Mutating a minibinder against the flagellar chaperone FliS

An arginine sits among the leucines, methionine and valine of one helix of FliS, a charged landmark on a largely greasy surface. That helix and its more acidic neighbour formed the site on this bacterial flagellar secretion chaperone, and a 94-residue minibinder lay across both. All structures and binding outcomes here were computed, and none was checked by experiment.

Target sequence: MVNAAYAVNAYTQTKVTTAYNPVDLIIMLYDGATDFLEKAATAIKMKEVVVKIKYIDKTMAIIEELLKALNFEVGGEIALNLQNLYLHMMRELVLANAKNDINKINHVISLLRNLREAWVQIRNQV

Starting binder: NDDDLEKKLKKAEKLVKKMAKKLREIAKVVGKDSVVYKAVYDMFEVAKDAYEDAVDDVENGDADDDDIDAILLMIALILKPLNNVLDILRRRAQ

Backbone model:
């Protein structure tokens, strides 16, 4: 558990000095958020309340960063759709935290995975 | 320590009231029927309901100090990101 937190931090902050394209950074954030949510779901099963709250809070922070990074000048309707989806994820996580609802956590994970795939396809296009 | 608990509840009350005011302001800008408003309102309502439950537990003498501290922590962890999101939404609506 301690090593997992360190690894996630290194993943999200690794190579800050390299020229990452923005899509790679978005994918890294989605992967970090998914990893945190898997840990939160496990914490619910194990009835470890503080661990659950910790990992949901870390996920919420990542989604906040994704919200801040949206570029409405260039992104238009895509940026608006992403904002609405990120807010939906945050709402689901607040409810999951309050009600120990693993289904809502898994729902957010599925949304992150679907979005991740879309970003991977964008990255692969010439 | 009852004095500390009462101070924590008053602090939580102030945060809930501040957030309610921000929500009313955002409703005027994005509209109460918008997907944006419904999402942030639902988040706020979870924190408000948890606060009211904590107050009820204290008033009924059912409160364990550690249980109330956990509830207040959860409320703070909802309201902190909600406040940041509301500020982002306000700036984008301008």
């Amino acid at each position: 558990m301690v090593n997992a937190a360190y690894a996630v931090n290194a993943y999200t902050q690794t190579k800050v000095t390299t020229a990452y394209n923005p899509v790679d950074l978005i994918i890294m954030l989605y992967d970090g958020a998914t990893d945190f949510l898997e840990k939160a779901a496990t914490a619910i099963k194990m009835k470890e309340v503080v661990v659950k709250i910790k990992y949901i809070d870390k996920t919420m922070a990542i989604i906040e960063e994704l919200l801040k990074a949206l570029n409405f000048e260039v992104g238009g309707e895509i940026a608006l759709n992403l904002q609405n989806l990120y807010l939906h994820m945050m709402r689901e996580l607040v409810l999951a935290n309050a009600k120990n609802d693993i289904n809502k956590i898994n729902h957010v994970i599925s949304l992150l995975r679907n979005l991740r795939e879309a970003w991977v396809q964008i990255r692969n296009q010439v | 320590n009852d004095d500390d608990l009462e101070k924590k509840l008053k602090k939580a009350e102030k945060l809930v009231k501040k957030m309610a005011k921000k929500l009313r302001e955002i409703a005027k800008v994005v509209g109460k029927d918008s997907v944006v408003y419904k999402a942030v309102y639902d988040m706020f309502e979870v924190a408000k309901d948890a606060y009211e439950d904590a107050v009820d537990d204290v008033e009924n003498g059912d409160a364990d100090d550690d249980d109330i501290d956990a509830i207040l922590l959860m409320i703070a962890l909802i309201l902190k990101p909600l406040n940041n999101v509301l500020d982002i939404l306000r700036r984008r609506a301008q």

At the start, the binder's helix 2 placed Val36, Met43 and Val46 along the stretch from FliS Leu87 to Leu95, while binder Asp42 paired with that arginine, FliS Arg91. Helix 3 ran from FliS Ile53 past Asp57 and Glu64 to Phe72. Every mutation was in the binder, and each mutant was compared with the parent, the best design up to then.

The p.Val36Thr + p.Ala50Leu mutant was predicted to be a far better binder than the starting design. Thr36 kept valine's packing on FliS Leu87 and added a hydrogen bond to FliS Asn84, plausibly suiting a spot where polar and greasy surfaces meet. Leu50 made no steady contact in this model, though the gain could not be assigned to either mutation alone. This became the parent.

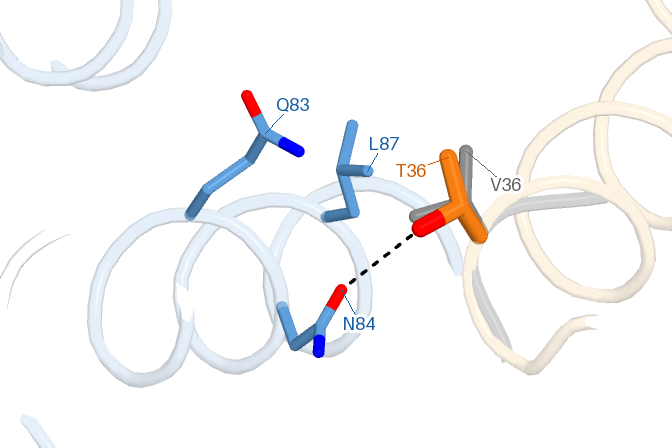
p.Val36Thr near FliS Gln83, Asn84 and Leu87, with the old side chain gray, the new one orange and target residues blue. Here and below, any dashes link polar atoms that lie close in one sampled model; the description keeps to bonds found in a majority of the models.

Under p.Leu89Gln, modelled binding was better. Leucine had only rested against FliS Gln83, whereas glutamine hydrogen-bonded to it, so an amide probably suited this polar neighbour better. The mutation was carried forward.

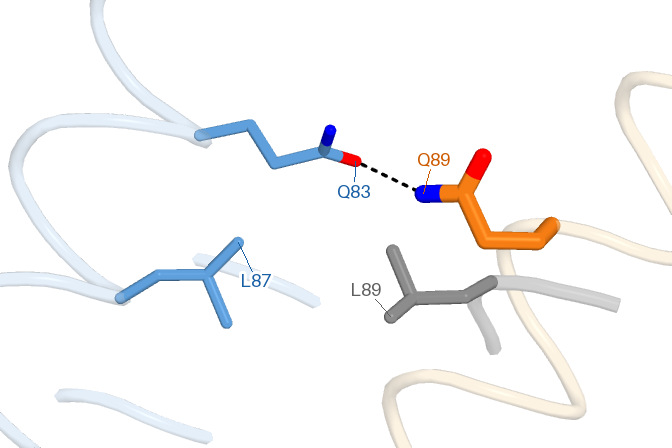
p.Leu89Gln beside FliS Gln83 and Leu87.

With p.Thr36Trp + p.Leu77Lys engineered in, FliS was expected to find the binder an essentially unchanged partner. Trp36 reached beyond FliS Leu87 to Leu67 and Gln83, hydrogen-bonding to the latter, while binder Gln89 lost its own bond there. Lys77 added a salt bridge to FliS Asp57, which leucine had merely packed against. The extra contacts brought no net gain, and the parent stayed.

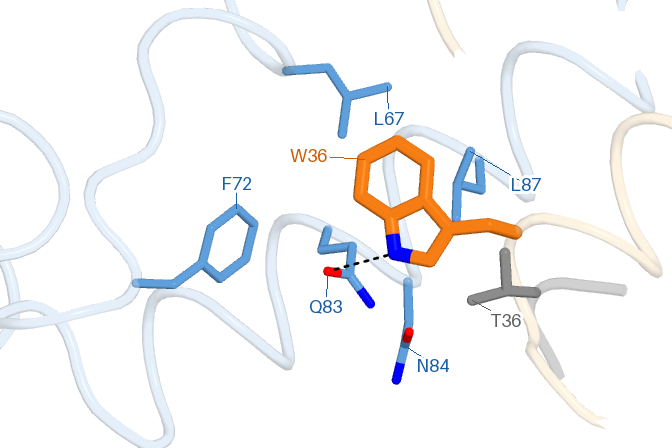
p.Thr36Trp with FliS Leu67, Phe72, Gln83, Asn84 and Leu87.

For p.Ala39Leu + p.Ile88Gln, the computed verdict was binding on par with the parent. Leu39 covered FliS Asn84, Leu87, His88 and Arg91, a patch alanine had only grazed. Gln88 gave up isoleucine's packing on FliS Leu67, Lys68 and Phe72 for a hydrogen bond to the Leu67 backbone. Gains and losses may have cancelled; neither mutation was kept.

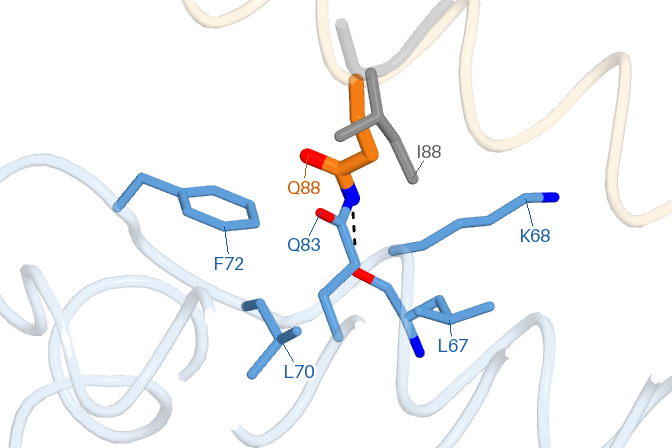
p.Ile88Gln with FliS Leu67, Lys68, Leu70, Phe72 and Gln83.

According to the prediction, p.Ala39Thr made the binder no better or worse at holding FliS. Threonine packed more fully than alanine on FliS Leu87 and Arg91, while the bond from binder Gln89 dropped out again. Filling this space seemed to offer little, and Ala39 remained.

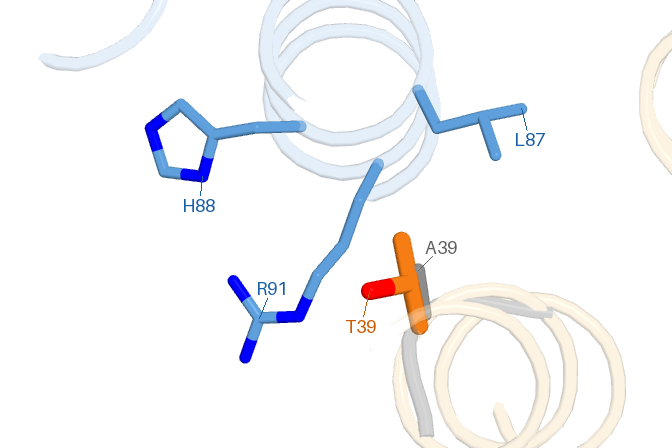
p.Ala39Thr facing FliS Leu87, His88 and Arg91.

What p.Leu77Ala + p.Ile78Ala did, basically, was leave predicted binding as it was. Ala77 withdrew almost entirely from FliS Asp57, but Ala78 still touched FliS Val94, as isoleucine had. Apparently neither large side chain was essential, although the parent kept both.

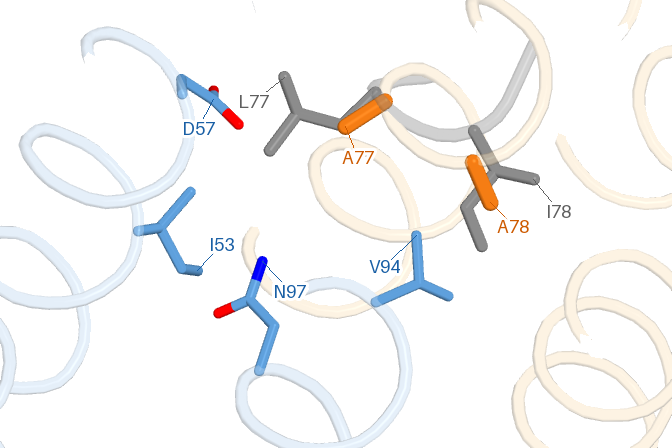
p.Leu77Ala + p.Ile78Ala opposite FliS Ile53, Asp57, Val94 and Asn97.

Against FliS, the p.Val46Ser mutant was predicted to be a far worse binder than the parent. Valine had packed on FliS Val94 and Leu95; serine instead hydrogen-bonded to FliS Arg91, and the pose shifted. Binder Asp42 lost its salt bridge to that arginine, and Thr36 came off FliS Leu87. A small hydroxyl evidently could not replace the nonpolar contact that seemed to hold helix 2 in register, so Val46 stayed.

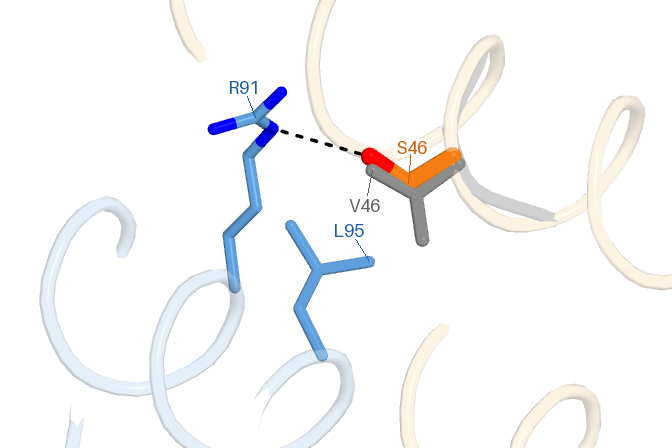
p.Val46Ser near FliS Arg91 and Leu95, with the old binder laid onto the new pose.

Under p.Ala70Gly + p.Leu77Phe, computed binding was worse. Gly70 lost alanine's faint contact with FliS Val49 and Ile53, while Phe77 spread from FliS Asp57 onto Ile56, Met60, Val94 and Asn97. Binder Leu50, which in the parent rested on FliS Ala98, lost that contact, and Pro81 left FliS Met60. The ring may have wedged the partners apart, or glycine may have loosened helix 3. Both were dropped.

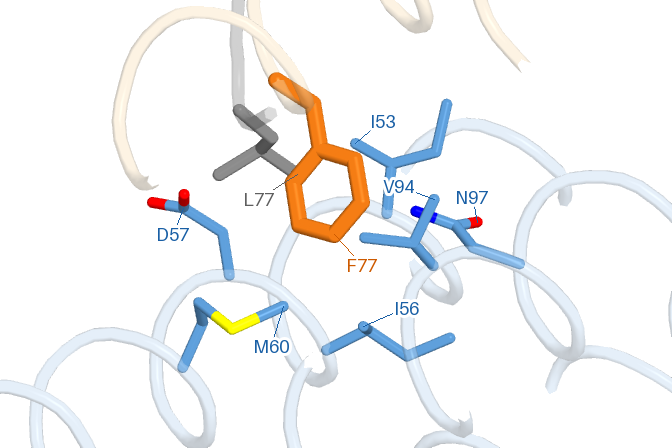
p.Leu77Phe among FliS Ile53, Ile56, Asp57, Met60, Val94 and Asn97.

Given p.Val40Met + p.Pro81Arg, FliS was expected to find the binder a tighter partner. Arg81 kept proline's packing on FliS Met60 and Met90 and added salt bridges to FliS Asp57 and Glu64. Met40 just brushed FliS Leu87, where valine had made no steady contact. Charge pairing was a possible explanation, but so were the methionine and the removal of a proline from a helix. This became the new parent.

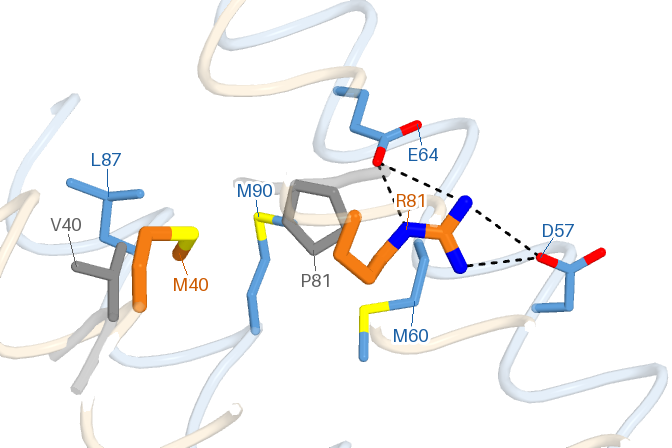
p.Val40Met + p.Pro81Arg with FliS Asp57, Met60, Glu64, Leu87 and Met90.

The p.Ala39Thr + p.Ile88Val mutant came out likely on par with this parent in the prediction. Thr39 again firmed up a glancing contact with FliS Leu87, and Val88 packed on FliS Lys68 as isoleucine had. These modest changes in size seemed not to matter and were not retained.

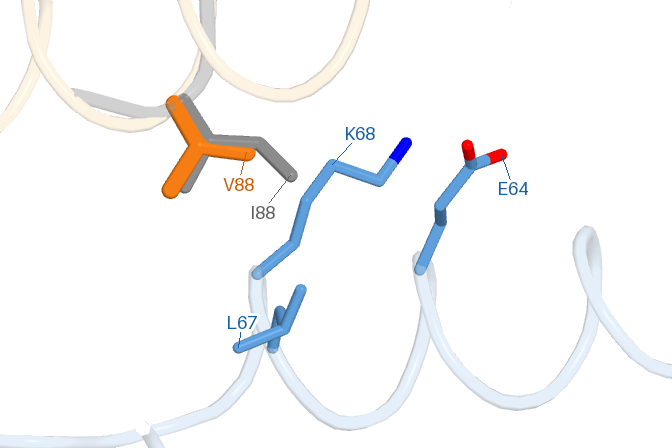
p.Ile88Val beside FliS Glu64, Leu67 and Lys68.

By the prediction, p.Thr36Trp alone left the binder about as good at holding FliS. The indole once more extended from FliS Leu87 to Leu67 and Gln83, bonding to Gln83 as binder Gln89 let go. Exchanging one partner for another may explain why the larger footprint earned nothing. Thr36 stayed.

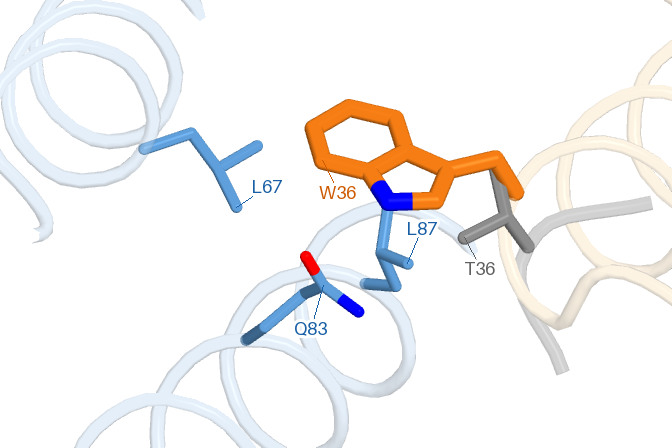
p.Thr36Trp against FliS Leu67, Gln83 and Leu87.

In essence, p.Met74Leu + p.Arg92Leu left modelled binding where it was. Leu74 reproduced methionine's packing on FliS Ile53 and Asn97. Leu92 still touched FliS Phe72 but could not make arginine's hydrogen bonds to FliS Gln83 and the Leu67 backbone, suggesting that those bonds contributed little. The parent was unchanged.

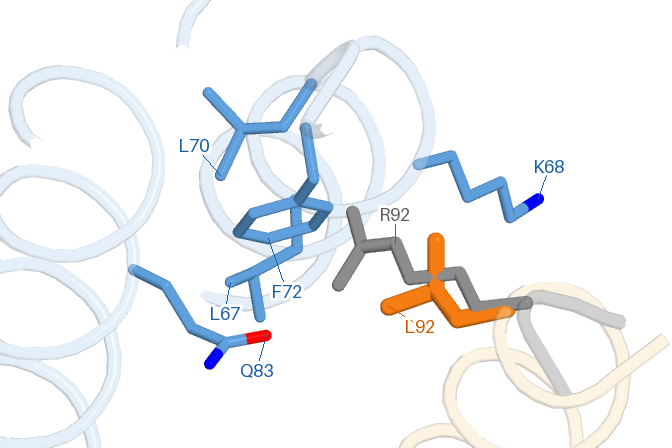
p.Arg92Leu with FliS Leu67, Lys68, Leu70, Phe72 and Gln83.

Toward FliS, the p.Asp42Glu + p.Ile88Val mutant was predicted to be about as good a binder as the parent. The longer Glu42 preserved both the packing and the salt bridge with FliS Arg91, and Val88 again stayed on FliS Lys68. The flexible arginine could presumably accommodate either acid. Neither mutation was adopted.

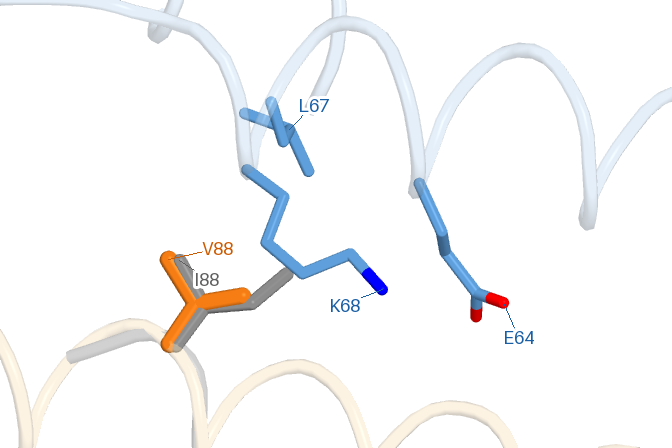
p.Ile88Val near FliS Glu64, Leu67 and Lys68.

Under p.Asp42Asn + p.Arg81Val, predicted binding was far worse. The complex could not be modelled with confidence, so there were no new contacts to interpret. The mutations removed the charges that had paired with FliS Arg91 on one side and FliS Asp57 and Glu64 on the other, and valine is also a poor helix former. Either or both could have been responsible, and the parent stood.

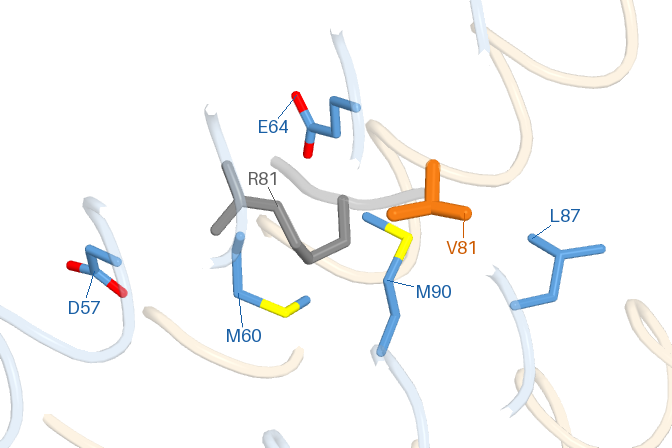
p.Arg81Val with FliS Asp57, Met60, Glu64, Leu87 and Met90.

With p.Met43Ile + p.Arg92Ala built in, FliS was expected to find the binder much the same partner. Ile43 packed on FliS Arg91 and Val94 just as methionine had. Ala92 gave up all of arginine's steady contacts, including the one with FliS Phe72, which strengthened the impression that this end of helix 3 was peripheral. The mutant was set aside.

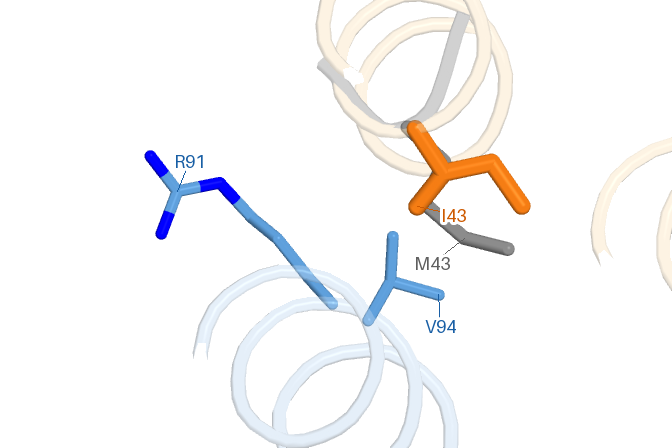
p.Met43Ile against FliS Arg91 and Val94.

For p.Met74Tyr + p.Leu77Ile, the calculation pointed to looser binding than the parent's. Tyr74 kept methionine's contacts, added packing on FliS Val94 and Ala98, and hydrogen-bonded to FliS Asn97 and the Val94 backbone. Ile77 stayed on FliS Asp57. As in the Phe77 mutant, however, binder Leu50 lost FliS Ala98, so a ring here may have crowded it out, though the isoleucine could not be excluded as the cause. Neither was kept.

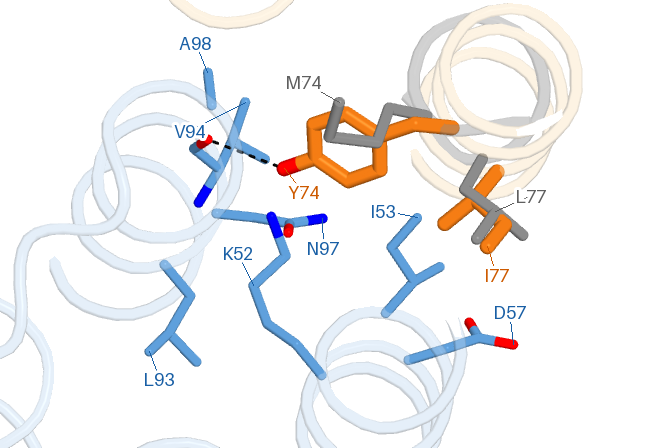
p.Met74Tyr + p.Leu77Ile with FliS Lys52, Ile53, Asp57, Leu93, Val94, Asn97 and Ala98.

According to the model, p.Met74Glu neither improved nor weakened the binder's hold on FliS. Glutamate left FliS Ile53 but packed on FliS Asn97 and Ala98, hydrogen-bonding to the Ala98 backbone. The position thus seemed to accept polar as well as greasy side chains of moderate size. Met74 was retained.

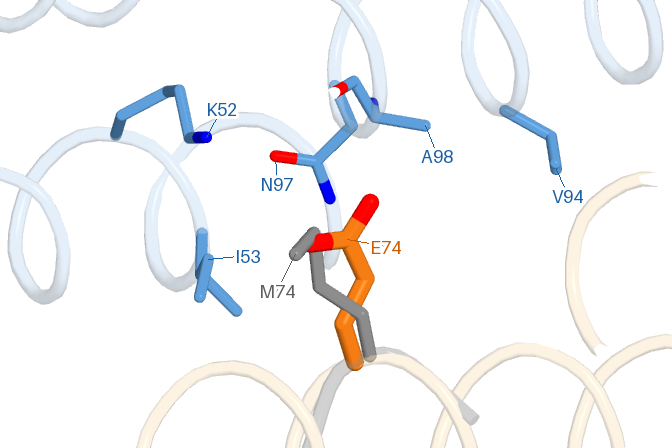
p.Met74Glu with FliS Lys52, Ile53, Val94, Asn97 and Ala98.

What p.Arg81Ala did was leave expected binding about the same. Alanine lost the salt bridges to FliS Asp57 and Glu64 and only skimmed FliS Met60, Glu64 and Met90, while binder Val85 picked up Met90. The salt bridges therefore looked dispensable. By inference, the earlier gain may have come from removing proline or adding Met40, and the collapse of p.Asp42Asn + p.Arg81Val from Asn42, valine itself or their combination. The parent kept Arg81.

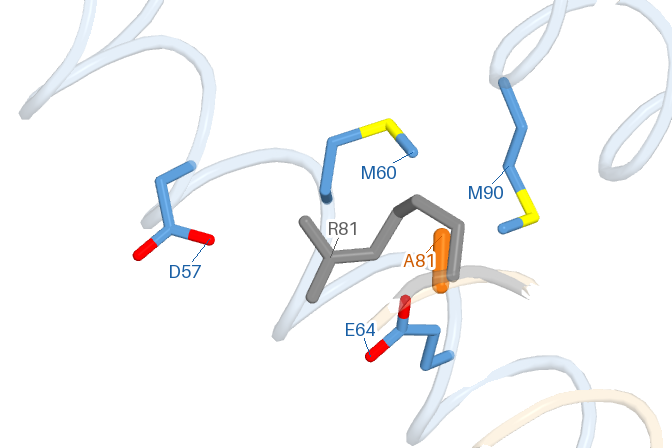
p.Arg81Ala opposite FliS Asp57, Met60, Glu64 and Met90.

The best design overall carried p.Val36Thr + p.Val40Met + p.Ala50Leu + p.Pro81Arg + p.Leu89Gln. It was predicted to bind far better than the start, with a confidently modelled interface.

Final binder: NDDDLEKKLKKAEKLVKKMAKKLREIAKVVGKDSVTYKAMYDMFEVAKDLYEDAVDDVENGDADDDDIDAILLMIALILKRLNNVLDIQRRRAQ

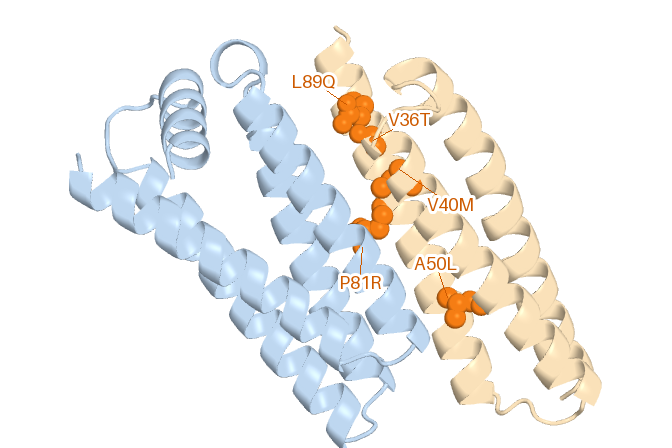
The whole final complex, with FliS pale blue, the binder pale orange and side chains that differ from the start shown as orange spheres.

What the predictions favored most clearly was nonpolar packing by helix 2, with valine at binder position 46 against FliS Val94 and Leu95. Beside it they supported methionine or isoleucine at 43 and probably an acid, Asp or Glu, at 42 facing FliS Arg91. They also favored threonine at 36 together with leucine at 50, which came to rest on FliS Ala98, and glutamine at 89 near FliS Gln83. At 81, arginine and alanine served equally in the presence of Met40, whereas positions 39, 78, 88 and 92 were forgiving. The things to avoid were serine at 46 and removing the charges at 42 and 81 together. Aromatic rings at 74 or 77 were also suspect, although each was tested only alongside another mutation, and both showed that a design could gain contacts while its predicted binding fell.